User: The target is the copper resistance protein CopZ from Rhizobium.

Target sequence: MASLLSACEKAETIVPPPLELTSDAVDHFCGMNVLEHAGPKGQVILKNGGKPVWFSSSRDAVAFTRLPEEPKDIAAIYVSDMSHATSWEAPGSQNWVEADRAFFVVGSKVHGGMGAPETVPFSVRADAEEFAKKNGGRVSILGEIKDQDVLGTSTSAPASTEIESNG

Starting minibinder: SEEELRRRARDIRARFLRALAAGDKAARKEILKEFEPLVGTSPTAYLLIRIVEAVDAGKKEATEAHLRRVIEGILN

Expert: All structures and outcomes here are computed predictions, with no experiment to confirm them.

User: Round 1 makes the binder replacements K33→L, S42→G and H66→F. What happens?

Expert: K33 has no steady partner, S42 grazes the target's L67 to E69, and H66, in helix 4, rests on target C30 and M114. Predicted affinity rises sharply, making this the running best. The pose shifts, and F66 adds target F29 to the histidine's partners, plausibly suiting that nonpolar patch. L33 and G42 touch the target only lightly, but this round cannot apportion credit.

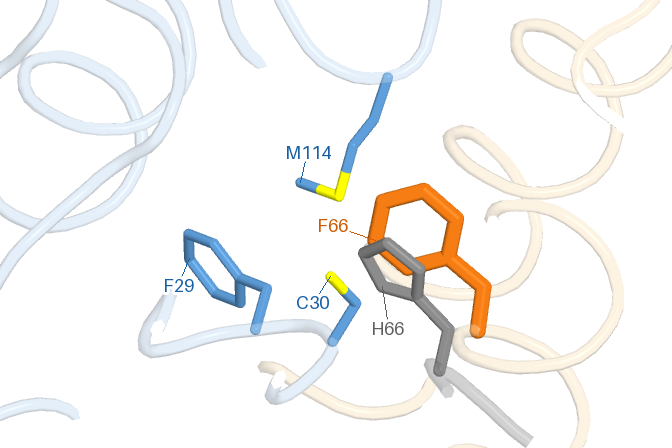
H66→F beside target F29, C30 and M114, with the old side chain gray, the new one orange and target residues blue. Dashes in these pictures mark polar contacts in a single prediction; a bond that most other predictions lack is treated as absent in the text.

User: What does P43→R do in round 2?

Expert: This proline, early in helix 3, lies against target E69 and E70. The prediction is level, so proline stays. Arginine forms a salt bridge with E70 and a backbone hydrogen bond to E69, without evident benefit.

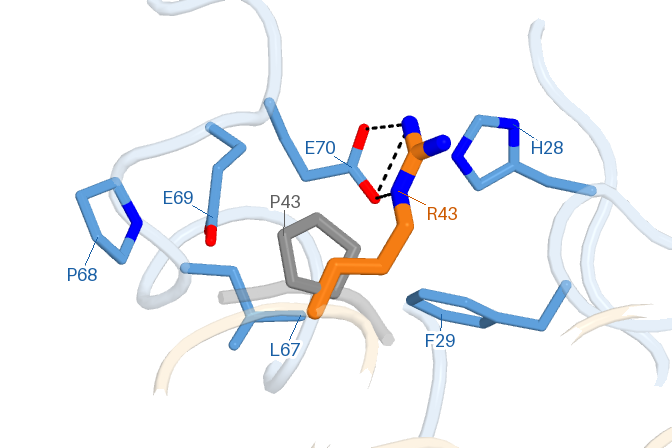
P43→R near target L67, P68, E69 and E70.

User: And A9→L in round 3?

Expert: A9, in helix 1, has no steady target contact. The replacement is computed to be favorable and is kept. Leucine has no partner either, so contacts do not explain the gain.

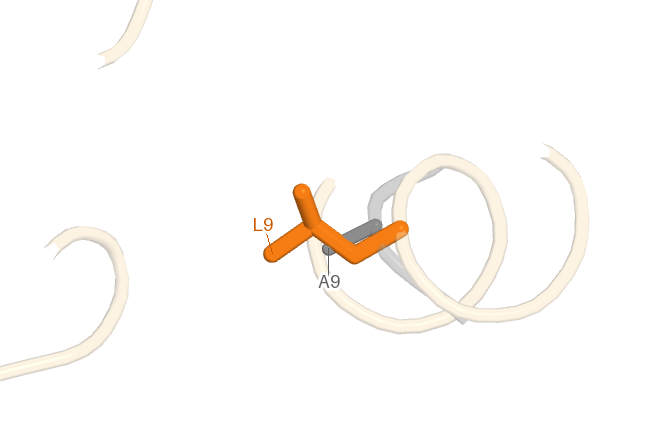
A9→L, with no target residue close enough to draw.

User: Round 4 tries P43→R on this new background.

Expert: Here the proline touches target E70. Predicted affinity hardly moves, and the running best stands. Arginine again pairs with E70 and bonds to target E69; the cost of shedding water may offset the attraction.

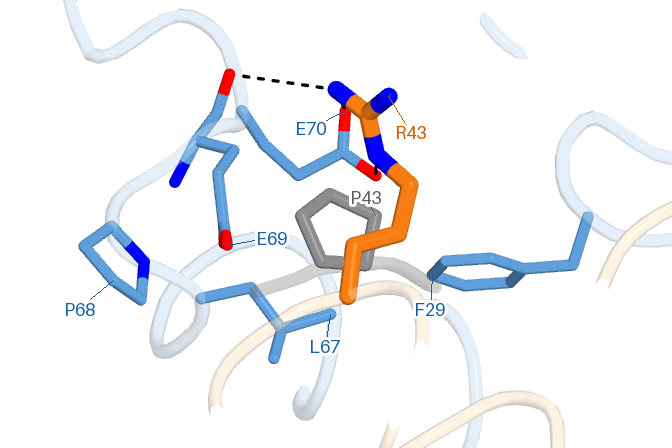
P43→R alongside target F29, E69 and E70.

User: How do K25→S, I49→N and E53→K fare in round 5?

Expert: K25 lacks a steady partner. In helix 3, I49 lies on target G152 to S154, while E53 salt-bridges target R59 and touches P117. The predicted loss is large, and the set is dropped. No reliable pose emerges. Lysine probably repels R59, though losing the nonpolar isoleucine could also matter.

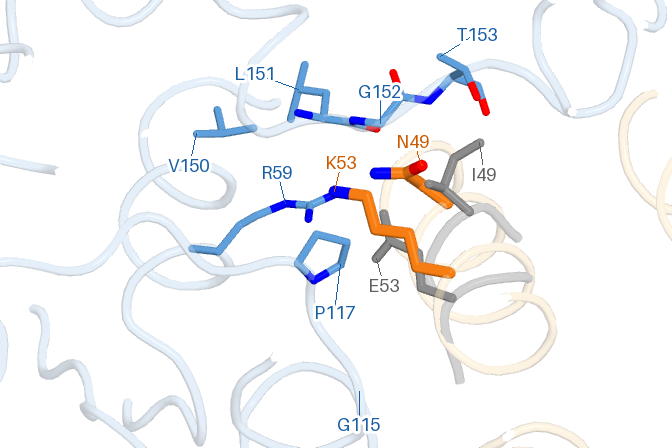
E53→K and I49→N, overlaid on the earlier pose, near target R59, P117 and G152.

User: What about K60→P in round 6?

Expert: K60, in helix 4, makes no lasting target contact. The variant comes out even in the prediction and is not kept. Proline also has no partner, and may be tolerated because it sits at the helix's start.

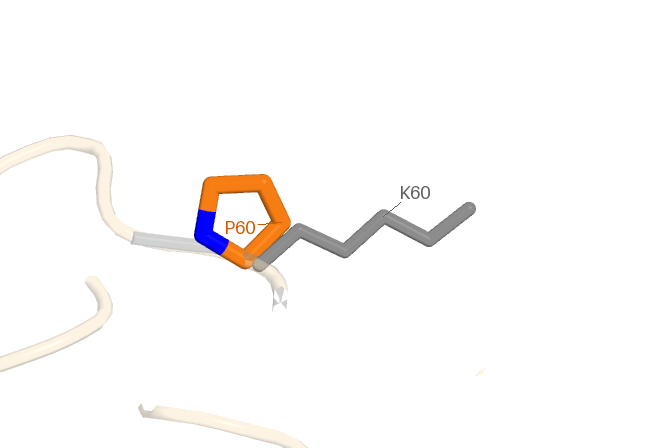
K60→P, with no target residue within drawing range.

User: Round 7 is G42→S, restoring the original residue.

Expert: G42 opens helix 3 and skims target L67 to E69. Serine is expected to reduce affinity, so glycine stays. S42 only brushes E69. Glycine's small size or backbone freedom may suit this spot, suggesting that it contributes to the gain in round 1.

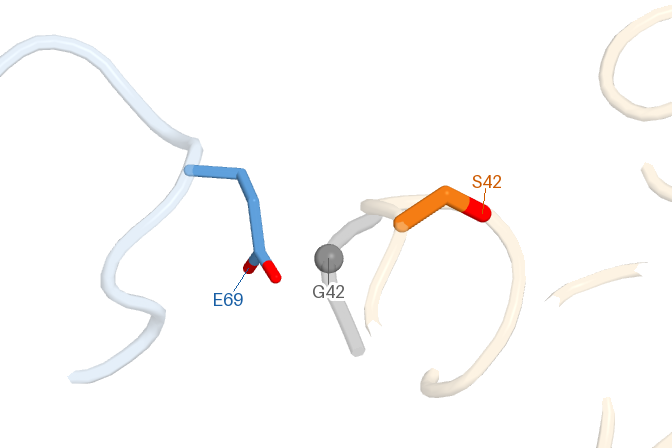
G42→S beside target E69, with the old binder overlaid on the new pose.

User: What follows from E36→Y, K59→L and R69→V in round 8?

Expert: E36, in helix 2, hydrogen-bonds to target T155 and S156, and loop residue K59 grazes target M114 and G115. R69, in helix 4, bonds to the backbone of target H28 and F29 and leans on F29 and C30. Predicted affinity falls, and none is kept. Y36 has no steady partner, L59 meets M114, and V69 retains only C30. Lost hydrogen bonds at either 36 or 69 could be responsible.

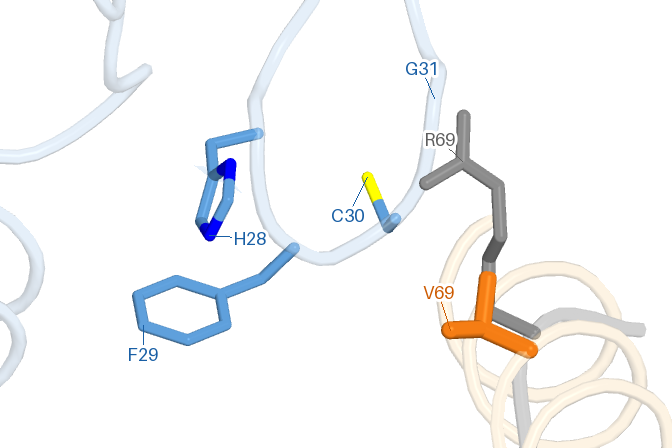
R69→V against target H28, F29, C30 and G31.

User: Round 9 combines K29→I, D56→E and R69→L.

Expert: Of these binder residues, only R69 steadily touches the target, at H28 to C30. The variant comes out far behind in the prediction and is discarded. L69 keeps just C30, and the other two still lack partners. Leucine, like valine, has no side-chain hydrogen-bond donor, a likely cause, although neither round isolates position 69.

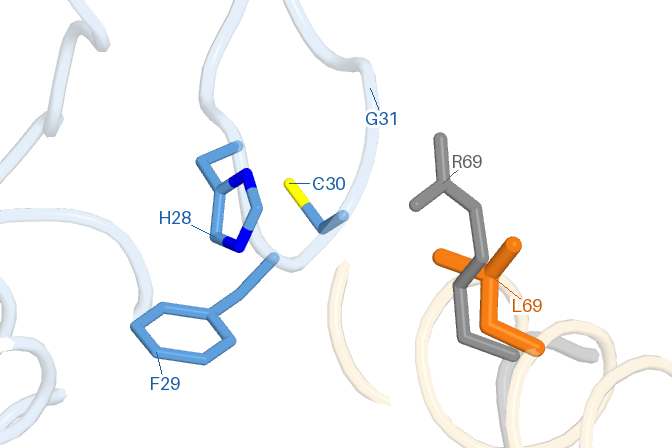
R69→L beside target H28 through G31.

User: What does P43→S bring in round 10?

Expert: The proline sits against target E70. There is no clear predicted change, so it remains. Serine hydrogen-bonds to E70 and, through its backbone, to target E69, perhaps merely replacing bonds to water.

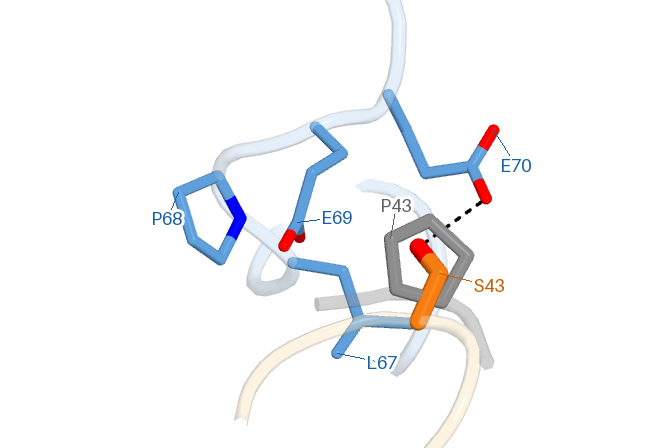
P43→S near target L67 through E70.

User: And E36→T, T41→I and R50→Q in round 11?

Expert: E36 bonds to target T155 and S156, and loop residue T41 brushes target P68. R50, in helix 3, salt-bridges target D60, bonds to the G113 backbone and touches A116. The combination is computed to be strongly unfavorable and is dropped. Its placement is too uncertain to read contacts. Losing polar links at two sites together may be the reason.

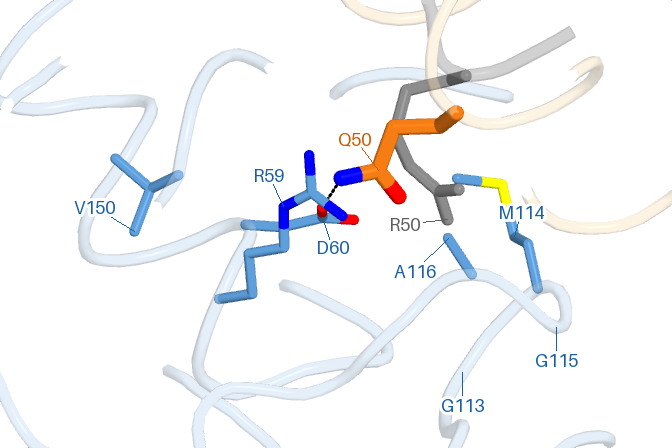
R50→Q among target R59, D60, G113 and A116.

User: Round 12 makes Y46→R alone.

Expert: Y46, in helix 3, nestles against target F29, D60, A63, L67 and L151, and hydrogen-bonds to R59 and D60. Predicted affinity falls steeply, so tyrosine stays. The variant has no dependable pose. Arginine probably fits this largely nonpolar pocket poorly and brings positive charge close to R59.

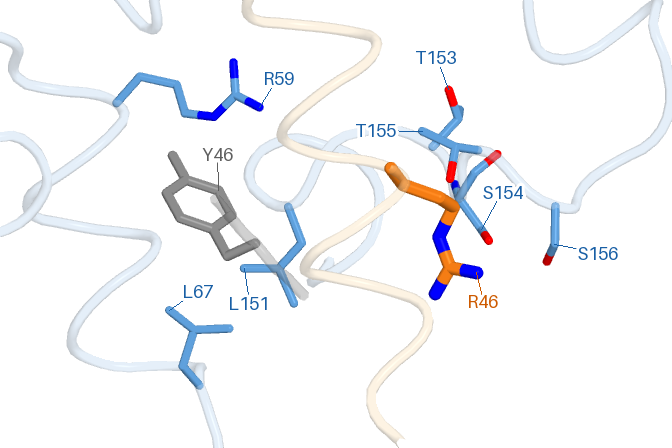
Y46→R, overlaid on the earlier pose, near target R59, L67 and L151.

User: How about I49→V and A62→Q in round 13?

Expert: I49 contacts target G152 to S154, and A62, in helix 4, contacts target M114. The prediction is essentially a tie, and neither is adopted. Valine only grazes the target, while glutamine reaches its M32, H37 and M114. The effects may cancel, or both may be small.

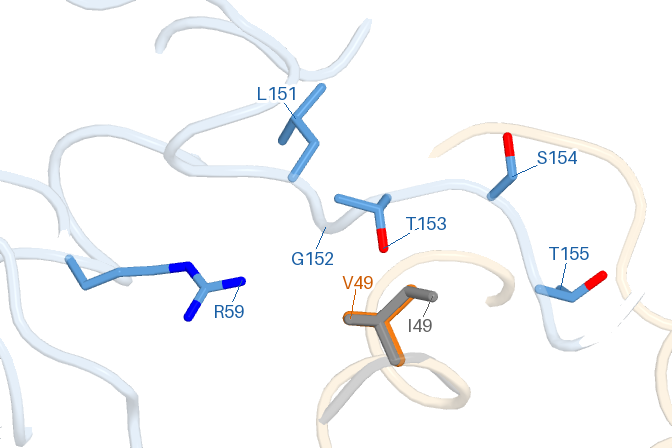
I49→V near target R59, L151 and G152.

User: Round 14 pairs G40→K with P43→R.

Expert: Loop residue G40 has no steady partner, and P43 touches target E70. The pair is expected to enhance affinity and joins the running best. R43 salt-bridges E70, the backbones of binder G42 and R43 bond to target E69, and binder T41 settles against E69. K40 makes no steady contact, but may reshape the loop or add attraction toward these glutamates. P43→R alone is neutral, so K40 seems to matter, by itself or with R43.

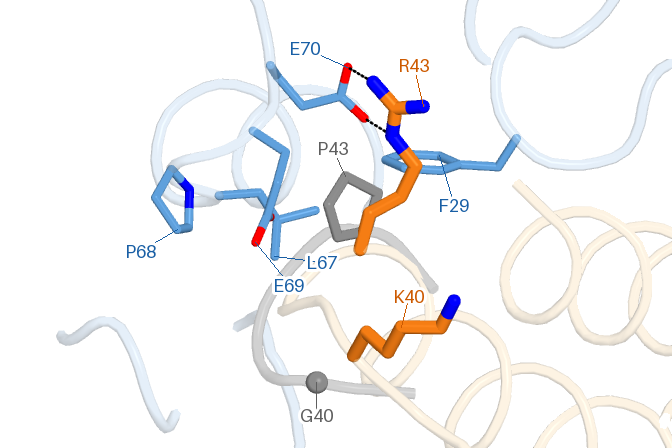
P43→R and G40→K with target L67 through E70.

User: What does R50→Q do by itself in round 15?

Expert: R50 engages target D60, G113 and A116, but lies near the target's positive R59. Predicted affinity holds steady, and arginine stays. Glutamine only skims target F29, R59 and D60, so relief from repulsion may balance the lost salt bridge. This cautions against blaming R50→Q alone for round 11, though the background differs.

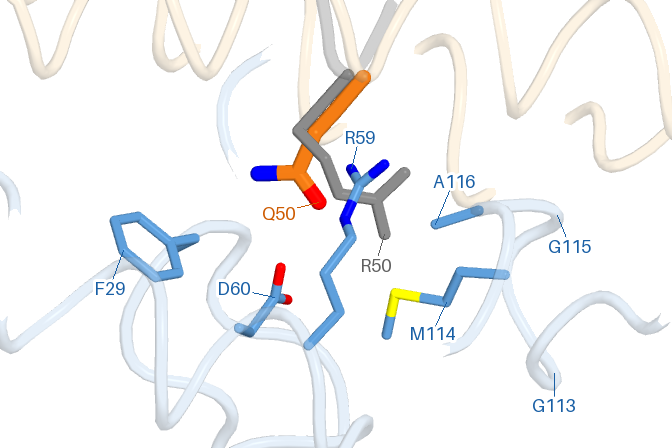
R50→Q with target F29, R59, D60 and G113.

User: And I49→T in round 16?

Expert: I49 now only brushes target R59 and L151 to T153. The replacement is computed to be neutral and is not kept. Threonine rests on target G152 and S154, suggesting that this position accepts a small polar group.

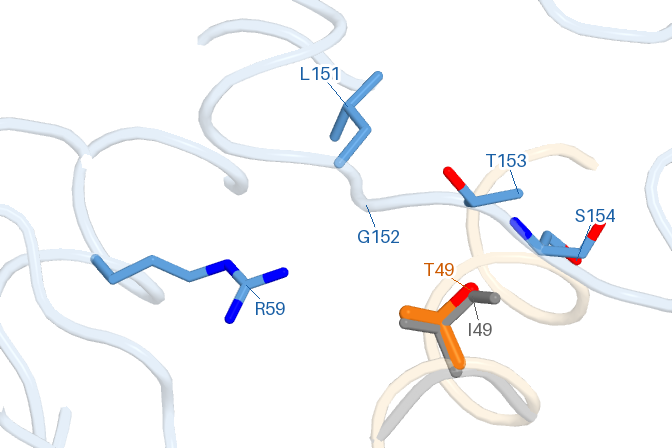
I49→T beside target G152, T153 and S154.

User: Round 17 combines Y46→D and R50→K.

Expert: Y46 fills its pocket and bonds to target R59 and D60, while R50 pairs with D60. A large predicted loss leaves the running best unchanged. No trustworthy pose is found. Aspartate removes the ring and puts negative charge near D60; since position 50 tolerates glutamine, Y46→D is the likelier cause.

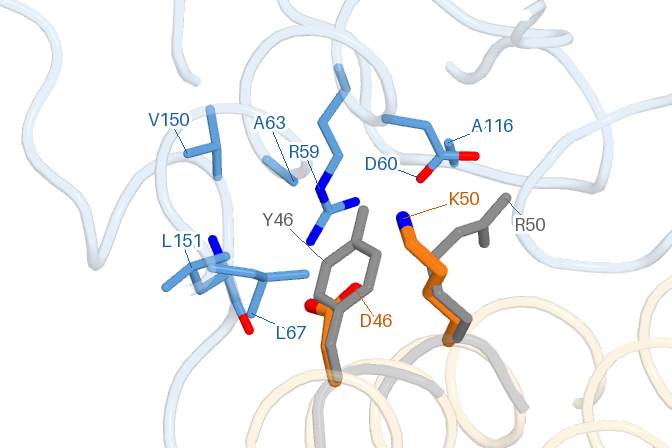
Y46→D and R50→K, overlaid on the earlier pose, near target R59, D60, A63 and L67.

User: Which design is best overall?

Expert: The round 14 design, which comes out far ahead of the start in the prediction and has a confidently modelled interface. It carries A9→L, K33→L, G40→K, S42→G, P43→R and H66→F.

Final sequence: SEEELRRRLRDIRARFLRALAAGDKAARKEILLEFEPLVKTGRTAYLLIRIVEAVDAGKKEATEAFLRRVIEGILN

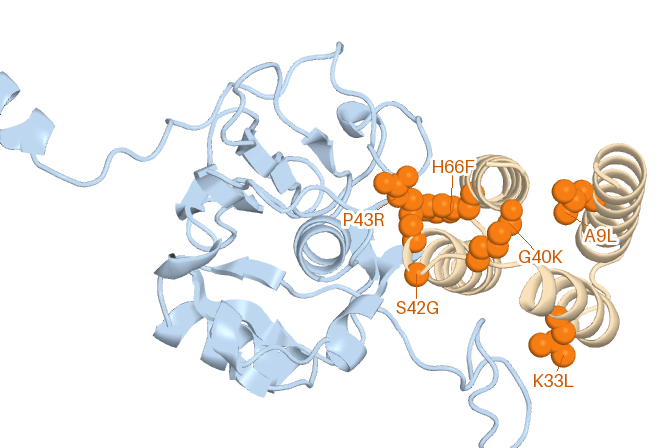
The final complex, with the target pale blue, the binder pale orange and side chains that differ from the start as orange spheres.

User: What does this target want from a binder?

Expert: The predictions favor an interface carried by helices 3 and 4. The clearest preference is tyrosine at binder position 46, offering a ring to target F29, A63, L67 and L151 and hydrogen bonds to R59 and D60. Near target E69 and E70, they favor glycine over serine at 42, with positive side chains at 40 and 43 together.

Combined replacements suggest, less firmly, a nonpolar ring at 66 for target F29, C30 and M114, an acid at 53 for target R59, and arginine at 69 for the target's H28 and F29 backbone. Binder positions 49, 50, 60 and 62 tolerate some change. The predictions argue against charge at 46 and, more tentatively, positive charge at 53 or aliphatic side chains at 69.